The starting design was a 65-residue minibinder against a DUF2170 domain-containing protein from Gammaproteobacteria. All structures and binding effects were computed, and none was measured.

Target sequence: MSLNELAFKLNAHLTDEGTSFDAVLSEEGVLEVICSNNEEFPINIVKTETQLLAITPLFSVAEVQVDKLNELNEELLFISPAIPLSSVGRQGETYILFGAMALNTAFENIVHELEVQAENTVDVLQVVEPLLV

Starting binder sequence: QRSRFDPLTPEEKEVFSPLWKAIRAAVYAGDVALAERIVREYKEAGGSPLVEYRLRRVLAYYASR

This is the structural model for those sequences.
Amino acid sequence: MSLNELAFKLNAHLTDEGTSFDAVLSEEGVLEVICSNNEEFPINIVKTETQLLAITPLFSVAEVQVDKLNELNEELLFISPAIPLSSVGRQGETYILFGAMALNTAFENIVHELEVQAENTVDVLQVVEPLLV
Amino acid sequence: QRSRFDPLTPEEKEVFSPLWKAIRAAVYAGDVALAERIVREYKEAGGSPLVEYRLRRVLAYYASR
């Protein structure tokens, strides 16, 4: 399924939980998805040679309290395995939540990933909030 | 007490949703000053500090793209 087809299906979809989507594909090939269950944290979907990757930017290194970066990194490593269908990572100076999917992942599984990732974002941010400025 | 990352209440979402969409539209039109004014006017009108914080995160996200 192309990212164009995915965008069309997402924009027409409503989950059993009542989640809807606002999906826009950029010229650079990044599909930005706003999930109605967490509008504040867009999920960016990219298609690589090997996978479909859903990425939620969380916060930057600049938002971490002075001298708390090592504690933050340790906490994130401890909690990442417990997060369903999502993992914590870092792109440059931006901390992210991400989900990696096979290129042929079915639409209903992509929808499930997005809905769960949007929920996970809140949980992760609540855990690490005491370490942010 | 409430975390700044707690889900917005339905009342807060009613305010937040049209404003973040207006911010996105302003930045995509190349009018970052309008996007900044939207957040500032919300604050000056006595808007919720939590909703203002979330709107500032939206502005920073779209302005950095």
């Amino acid at each position: 399924m192309s990212l164009n087809e995915l965008a069309f299906k997402l924009n027409a979809h409503l989950t059993d939980e009542g989640t809807s989507f606002d999906a826009v594909l950029s010229e650079e090939g990044v599909l930005e998805v706003i999930c109605s269950n967490n509008e504040e944290f867009p999920i960016n979907i990219v298609k690589t040679e090997t996978q479909l990757l859903a990425i939620t930017p969380l916060f930057s290194v600049a938002e971490v309290q002075v001298d708390k970066l090592n504690e933050l990194n340790e906490e994130l490593l401890f909690i990442s395995p417990a997060i369903p269908l999502s993992s914590v990572g870092r792109q440059g100076e931006t901390y992210i939540l991400f989900g990696a999917m096979a290129l042929n992942t079915a639409f209903e599984n992509i929808v499930h990933e997005l809905e769960v990732q949007a929920e996970n974002t809140v949980d992760v941010l609540q855990v690490v909030e005491p370490l942010l400025v | 007490q409430r975390s700044r990352f707690d889900p917005l209440t339905p009342e807060e979402k009613e305010v937040f949703s049209p404003l973040w969409k207006a911010i996105r539209a302003a930045v995509y039109a190349g009018d970052v000053a309008l996007a900044e004014r939207i957040v500032r006017e919300y604050k000056e009108a006595g808007g919720s500090p939590l909703v203002e914080y979330r709107l500032r995160r939206v502005l920073a996200y779209y302005a950095s793209r």

The binder's N-terminal loop lay along a target helix, with Phe5 against target Phe41, Leu125, Glu129 and Leu132. Binder helices 1 and 3 faced an acidic surface that included target Asp22, Glu32, Glu39, Glu40 and Glu63. Each variant was made from, and compared with, the best design so far, called the parent sequence.

## Variant 1

Binder arginine 54, which packed against target Glu40 and formed a salt bridge with it, was changed to lysine. The predicted effect on binding was favorable, and the swap was kept. Lys54 made the same contacts, while binder Arg57 gained packing on target Phe41. Other contacts came and went, leaving no clear cause for the gain.

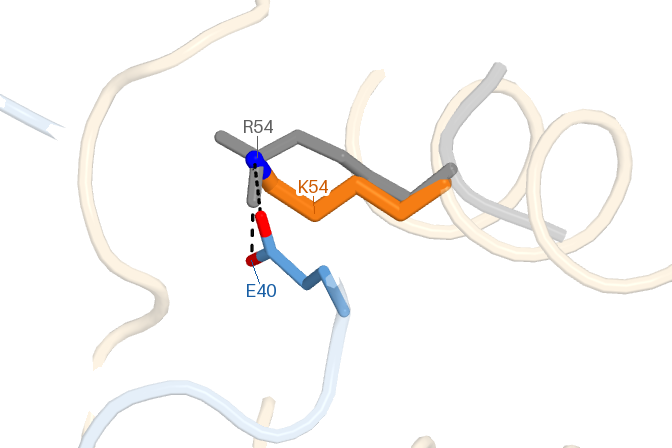
Arginine 54 to lysine near target Glu40, with the old side chain gray, the new one orange and target residues blue. These views use one predicted model apiece and draw its polar contacts as dashes; some don't hold up in repeat predictions, and the text doesn't count them.

## Variant 2

The swaps were serine 3 to alanine, leucine 8 to alanine and arginine 57 to lysine. Ser3 had hydrogen-bonded to target Glu129, Leu8 had no steady contact, and Arg57 had engaged target Phe41, Glu63 and the Leu58 backbone. Affinity was expected to decrease sharply, and the parent sequence stayed. No reliable pose emerged, and no single swap could be blamed.

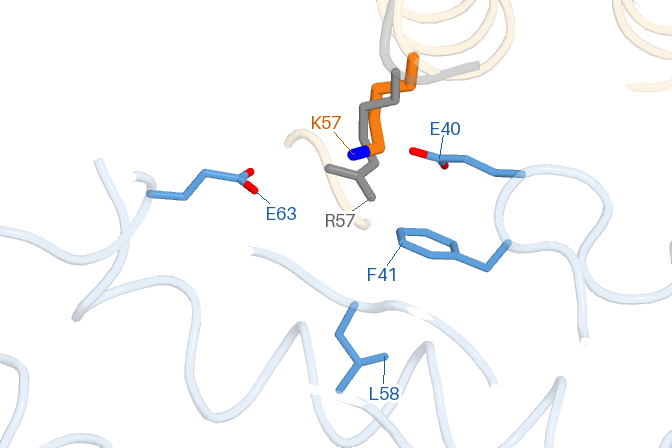
Arginine 57 to lysine near target Glu40, Phe41, Leu58 and Glu63.

## Variant 3

This variant combined arginine 4 to isoleucine, phenylalanine 5 to methionine and lysine 54 to leucine. Arg4 had bound target Glu129 and the Val133 backbone, Phe5 had covered the hydrophobic patch around target Leu125, and Lys54 had paired with target Glu40. Predicted binding worsened greatly, and the swaps were dropped. The binder could not be placed confidently, plausibly because salt bridges and aromatic packing were removed together.

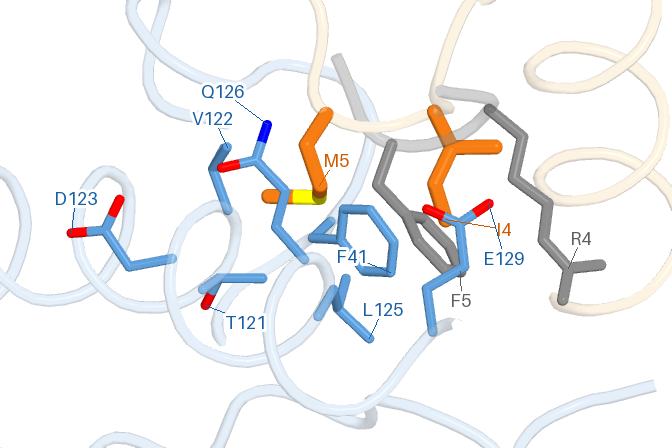
Phenylalanine 5 to methionine and arginine 4 to isoleucine, overlaid on the parent pose near target Phe41, Leu125 and Glu129.

## Variant 4

Leucine 8, which had no steady target contact, was changed to tyrosine. In the calculations, this appeared to compromise binding severely, and it was discarded. The pose became uncertain. Contacts did not explain the loss, although the larger ring may have disturbed the binder's own loop.

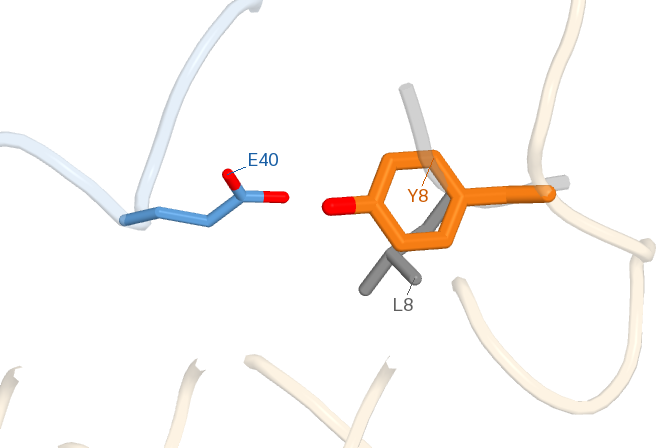
Leucine 8 to tyrosine, overlaid on the parent pose near target Glu40.

## Variant 5

The swaps were valine 15 to alanine, tryptophan 20 to arginine and tyrosine 53 to leucine. Only Trp20 had steadily touched the target, packing on its Asp22, Ile34 and Glu39 and hydrogen-bonding to Glu39. Per the model, the set probably boosted affinity greatly, and it became the parent sequence. Arg20 packed on target Ile34 and Glu39 and hydrogen-bonded to the Glu39 backbone, while binder Val58 gained packing on target Glu40. Added positive charge may have suited this acidic surface, but Ala15 and Leu53, still without steady contacts, could have helped through the fold.

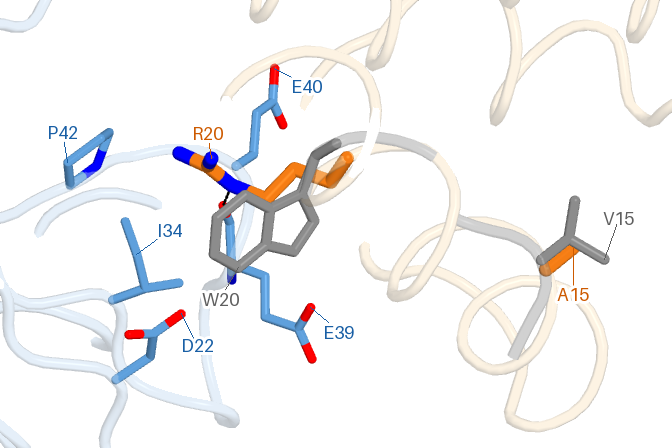
Tryptophan 20 to arginine and valine 15 to alanine, with target Asp22, Ile34 and Glu39.

## Variant 6

Tyrosine 61, which packed on target Pro42 and Pro57 and hydrogen-bonded to target Asn44, was changed to isoleucine. Modelled binding strength shrank substantially, and tyrosine was retained. Ile61 only grazed target Glu40 and Pro42. A short, branched side chain presumably could not replace a flat ring against the prolines, and it had no hydroxyl to offer.

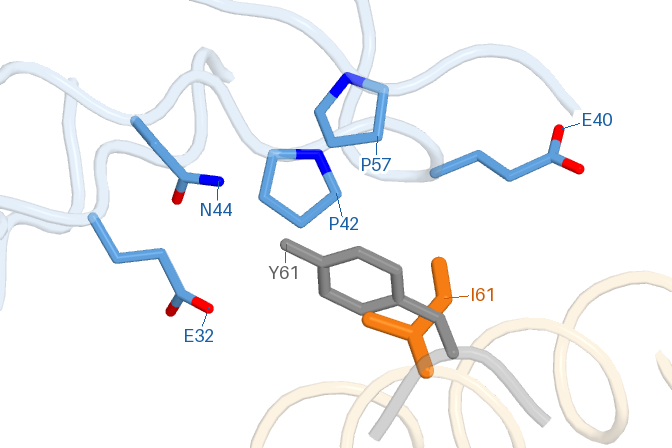
Tyrosine 61 to isoleucine near target Pro42, Asn44 and Pro57.

## Variant 7

The swaps were arginine 20 to serine, tyrosine 28 to glutamate and tyrosine 62 to phenylalanine. Arg20 had lain against target Ile34 and Glu39, and both tyrosines had hydrogen-bonded to target Glu32. The computed effect was detrimental, and the parent sequence stood. Ser20 hardly reached the target, Glu28 put negative charge beside target Glu32, and Phe62 packed without hydrogen bonding. Repulsion and lost polar contacts may both have contributed.

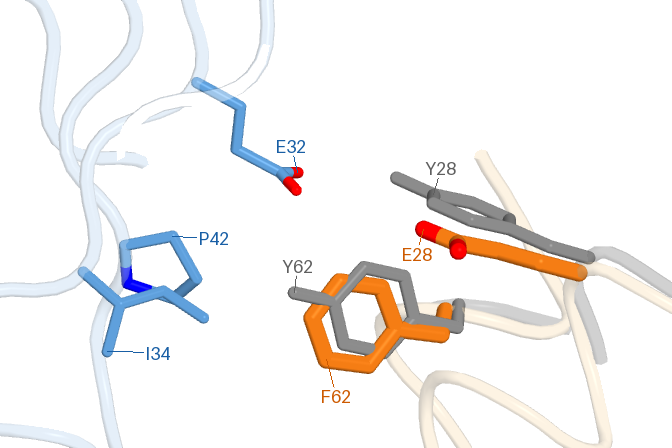
Tyrosine 62 to phenylalanine and tyrosine 28 to glutamate near target Glu32, Ile34 and Pro42.

## Variant 8

This variant carried arginine 24 to asparagine, lysine 54 to alanine and arginine 65 to glutamine. All had formed salt bridges: Arg24 with target Asp22 and Glu32, Lys54 with target Glu40, and Arg65 with target Glu32. Affinity was predicted to decrease, and the swaps were set aside. Asn24 hydrogen-bonded to target Asp22 and packed on Ile34, Ala54 still packed on target Glu40, and Gln65 brushed target Asn44. These neutral contacts apparently did not make up for the lost charge pairing.

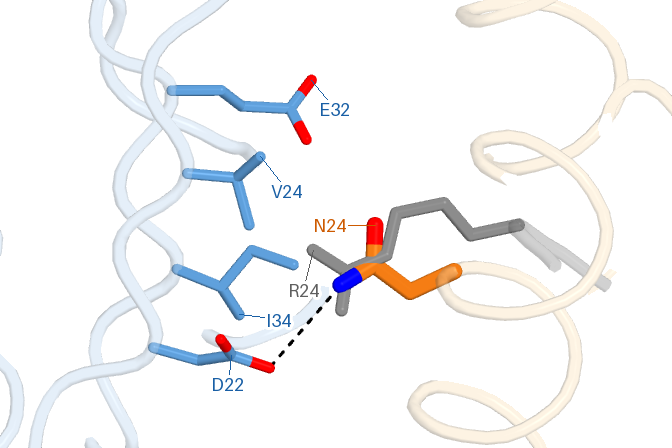
Arginine 24 to asparagine near target Asp22, Val24, Glu32 and Ile34.

## Variant 9

The swaps were lysine 13 to histidine, phenylalanine 16 to tryptophan and lysine 54 to arginine. Lys13 had hydrogen-bonded to the target Ser36 backbone, Phe16 had rested on target Glu39 and Glu40, and Lys54 had paired with that Glu40. Modelled binding worsened markedly, and nothing was kept. No dependable pose was found. Arg54 had been compatible with the starting pose, so suspicion fell mainly on the other swaps.

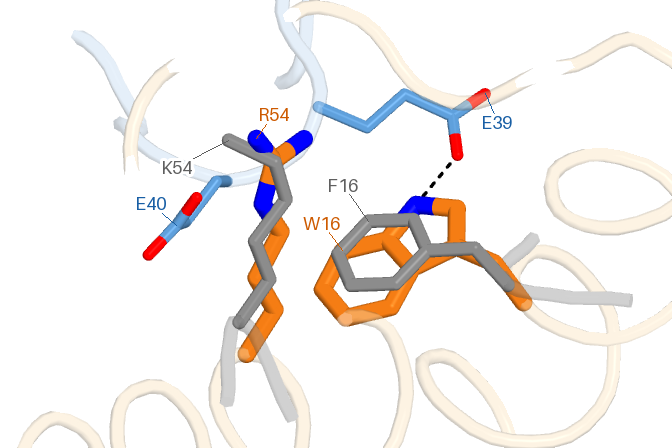
Phenylalanine 16 to tryptophan and lysine 54 to arginine near target Glu39 and Glu40.

## Variant 10

The swaps were lysine 13 to glycine, phenylalanine 16 to tyrosine and arginine 24 to phenylalanine. The old residues had contacted, respectively, target Ser36, target Glu39 and Glu40, and target Asp22 and Glu32. The combination appeared to compromise predicted binding severely and was dropped. Its placement was uncertain. Glycine may have loosened helix 1, and Phe24 could not form salt bridges.

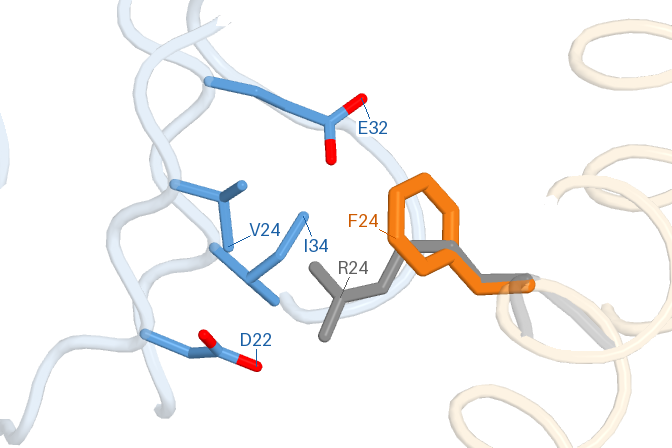
Arginine 24 to phenylalanine, overlaid on the parent pose near target Asp22 and Glu32.

## Variant 11

This variant combined glutamine 1 to arginine, phenylalanine 5 to tyrosine and lysine 54 to arginine. Gln1 had no steady contact, Phe5 had packed on target Phe41, Leu125, Glu129 and Leu132, and Lys54 had paired with target Glu40. Per the model, affinity probably fell steeply, so the parent sequence remained. Arg1 made no steady contact and Arg54 kept the salt bridge, but Tyr5 lost target Phe41 and Leu132. Its hydroxyl may have fitted the hydrophobic patch poorly, although this swap was not isolated.

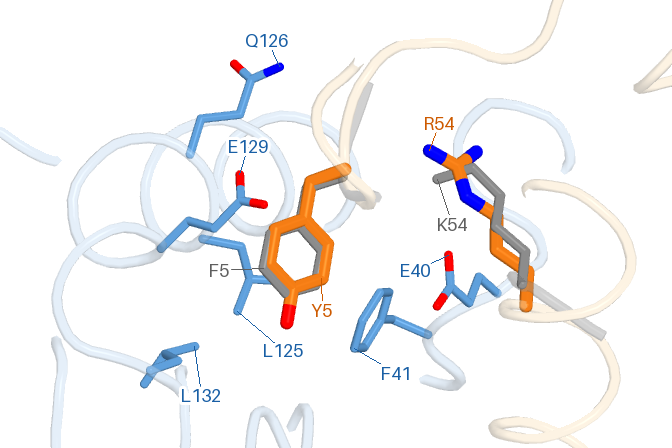
Phenylalanine 5 to tyrosine and lysine 54 to arginine, with target Glu40, Phe41, Leu125 and Leu132.

## Variant 12

The swaps were serine 17 to isoleucine, arginine 57 to asparagine and tyrosine 62 to glutamate. Ser17 had hydrogen-bonded to target Glu39, Arg57 had engaged target Glu40 and Phe41, and Tyr62 had bound target Glu32. Computed binding strength shrank drastically, and the variant was discarded. It had no trustworthy pose, perhaps because it removed partners for target carboxylates while adding negative charge.

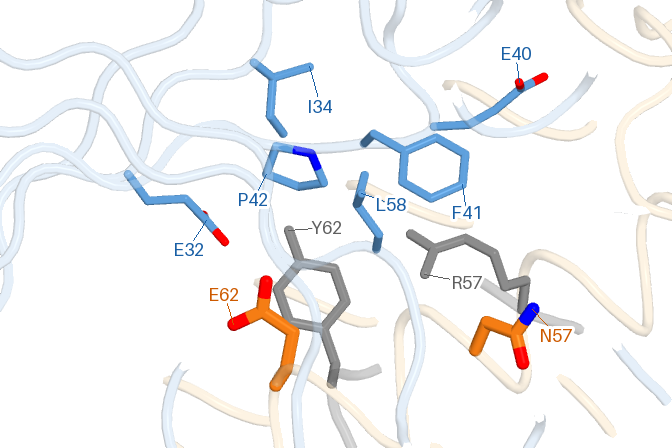
Arginine 57 to asparagine and tyrosine 62 to glutamate near target Glu32, Glu40 and Phe41.

## Variant 13

The swaps were serine 3 to lysine, aspartate 6 to serine and lysine 21 to arginine. Ser3 and Asp6 had hydrogen-bonded to target Glu129 and Gln126, respectively, and Lys21 had only skimmed target Asp22. The predicted effect was favorable, and this became the parent sequence. Arg21 formed salt bridges with target Asp22 and Glu39 and packed on Ile34. Lys3 packed on target Glu129, and although Ser6 scarcely touched target Gln126, the binder's Phe5 backbone now hydrogen-bonded to it. Arg21's contacts and a more positive net charge were both plausible causes.

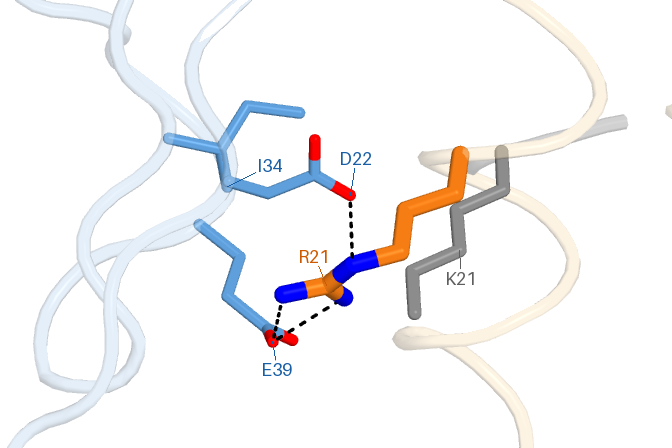
Lysine 21 to arginine near target Asp22, Ile34 and Glu39.

## Variant 14

Lysine 54, the salt-bridge partner of target Glu40, was changed to histidine. Affinity was expected to decrease sharply, and lysine was retained. His54 packed on target Glu40 and Phe41 without a salt bridge, and binder Arg4 also lost its bridge to target Glu129. Histidine is mostly uncharged at neutral pH, so position 54 seemed to need a full positive charge.

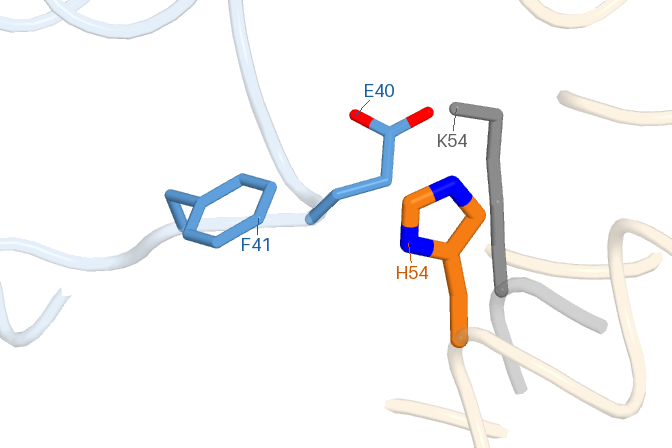
Lysine 54 to histidine near target Glu40 and Phe41.

## Variant 15

Arginine 24 was changed to glutamate. It had formed salt bridges and backbone hydrogen bonds with target Asp22 and Glu32, and had packed on target Val24 and Ile34. Predicted binding worsened greatly, and the swap was dropped. No convincing pose remained, probably because charge reversal turned attraction to these carboxylates into repulsion.

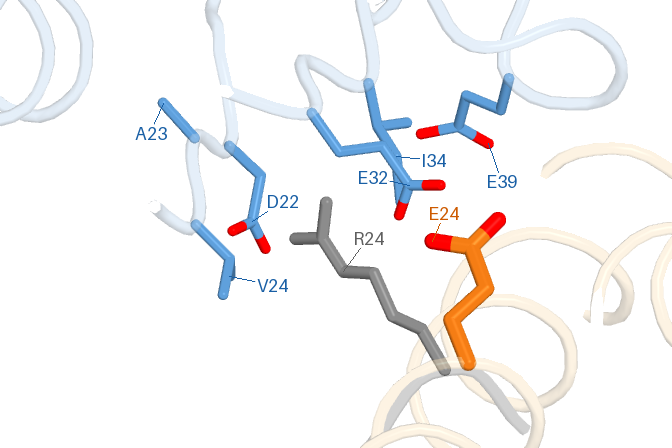
Arginine 24 to glutamate, overlaid on the parent pose near target Asp22, Glu32 and Ile34.

## Variant 16

The swaps were phenylalanine 5 to tyrosine, serine 17 to phenylalanine and arginine 21 to glutamine. Phe5 had covered the patch around target Leu125, Ser17 had hydrogen-bonded to target Glu39, and Arg21 had bridged target Asp22 and Glu39. In the calculations, the set appeared to compromise binding severely, and it was not kept. The pose was unresolved. Tyr5 again accompanied a large loss, but removing partners of target Glu39 could also have explained it.

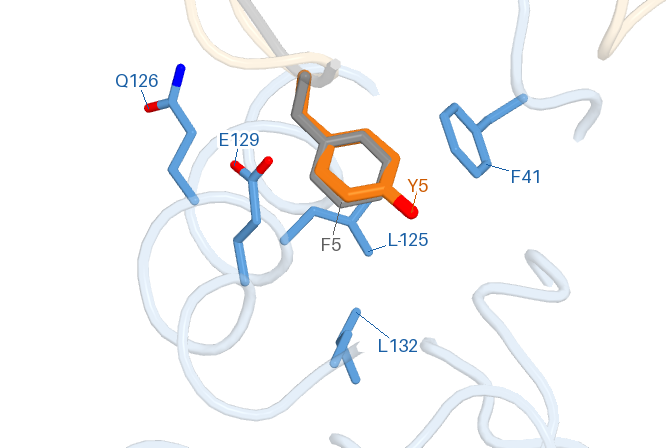
Phenylalanine 5 to tyrosine near target Phe41, Leu125 and Leu132.

## Variant 17

Arginine 57, which packed on target Glu40 and Phe41 and formed salt bridges with target Glu40 and Glu63, was changed to glutamate. Per the model, this probably lowered affinity greatly, and arginine was retained. Glu57 made no steady contact, presumably being repelled by those glutamates. Binder Arg4 also left target Glu129 and Val133 for Glu63.

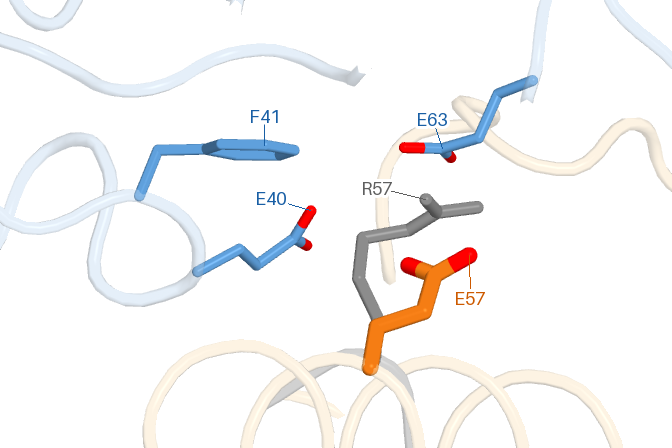
Arginine 57 to glutamate near target Glu40, Phe41 and Glu63.

## Variant 18

The swaps were serine 17 to aspartate, tyrosine 28 to serine and arginine 57 to tyrosine. Ser17 had bound target Glu39, Tyr28 had contacted target Val24 and Glu32, and Arg57 had engaged target Glu40, Phe41 and Glu63. Modelled binding strength shrank substantially, and the parent sequence stayed. The binder took a different pose, with Asp17 paired to target Lys68, Ser28 grazing target Phe78, and Tyr57 on target Asp123 and Gln126. Poorer charge complementarity may have disfavored the original site.

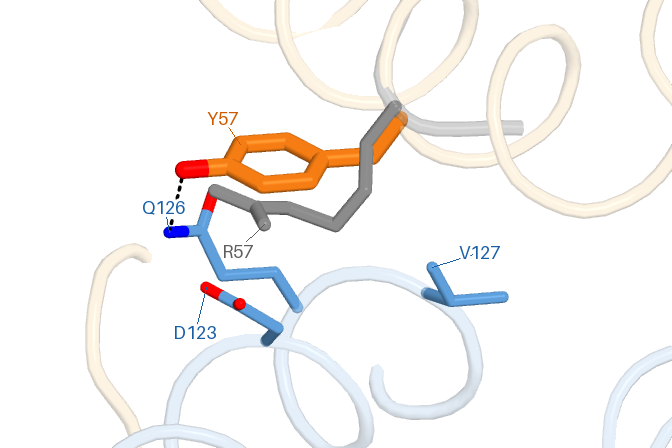
Arginine 57 to tyrosine near target Asp123, Gln126 and Val127, with the parent binder overlaid on the variant's pose.

## Resulting design and target preferences

Variant 13, which also carried the swaps of variants 1 and 5, was the best overall. It had a confidently modelled interface and was predicted to bind far better than the starting design.

Final binder sequence: QRKRFSPLTPEEKEAFSPLRRAIRAAVYAGDVALAERIVREYKEAGGSPLVELKLRRVLAYYASR

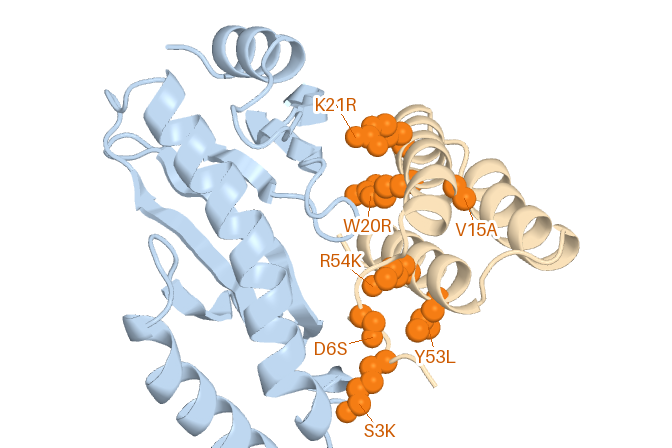
The final complex, with the target pale blue, the binder pale orange and side chains that differ from the start as orange spheres.

The predictions favored long, positively charged side chains facing the target's carboxylates. Single swaps supported Arg24 against target Asp22 and Glu32, Lys54 against target Glu40, and Arg57 against target Glu40 and Glu63. Binder Arg20 and Arg21, near target Ile34 and Glu39, arrived in favorable combinations, while Arg4 and Arg65 paired with target Glu129 and Glu32, respectively.

Aromatic packing complemented these charges, most clearly binder Tyr61 against target Pro42 and Pro57. Evidence from combined swaps also favored binder Phe5 on the hydrophobic patch, Phe16 over target Glu39 and Glu40, and hydroxyl groups at Ser17, Tyr28 and Tyr62 for target Glu39 and Glu32.

The predictions argued against acidic residues facing this surface, neutral replacements for the salt-bridging residues, and isoleucine at binder position 61. They also disfavored tyrosine at binder position 8, which showed that a residue without steady target contact was not necessarily free to change.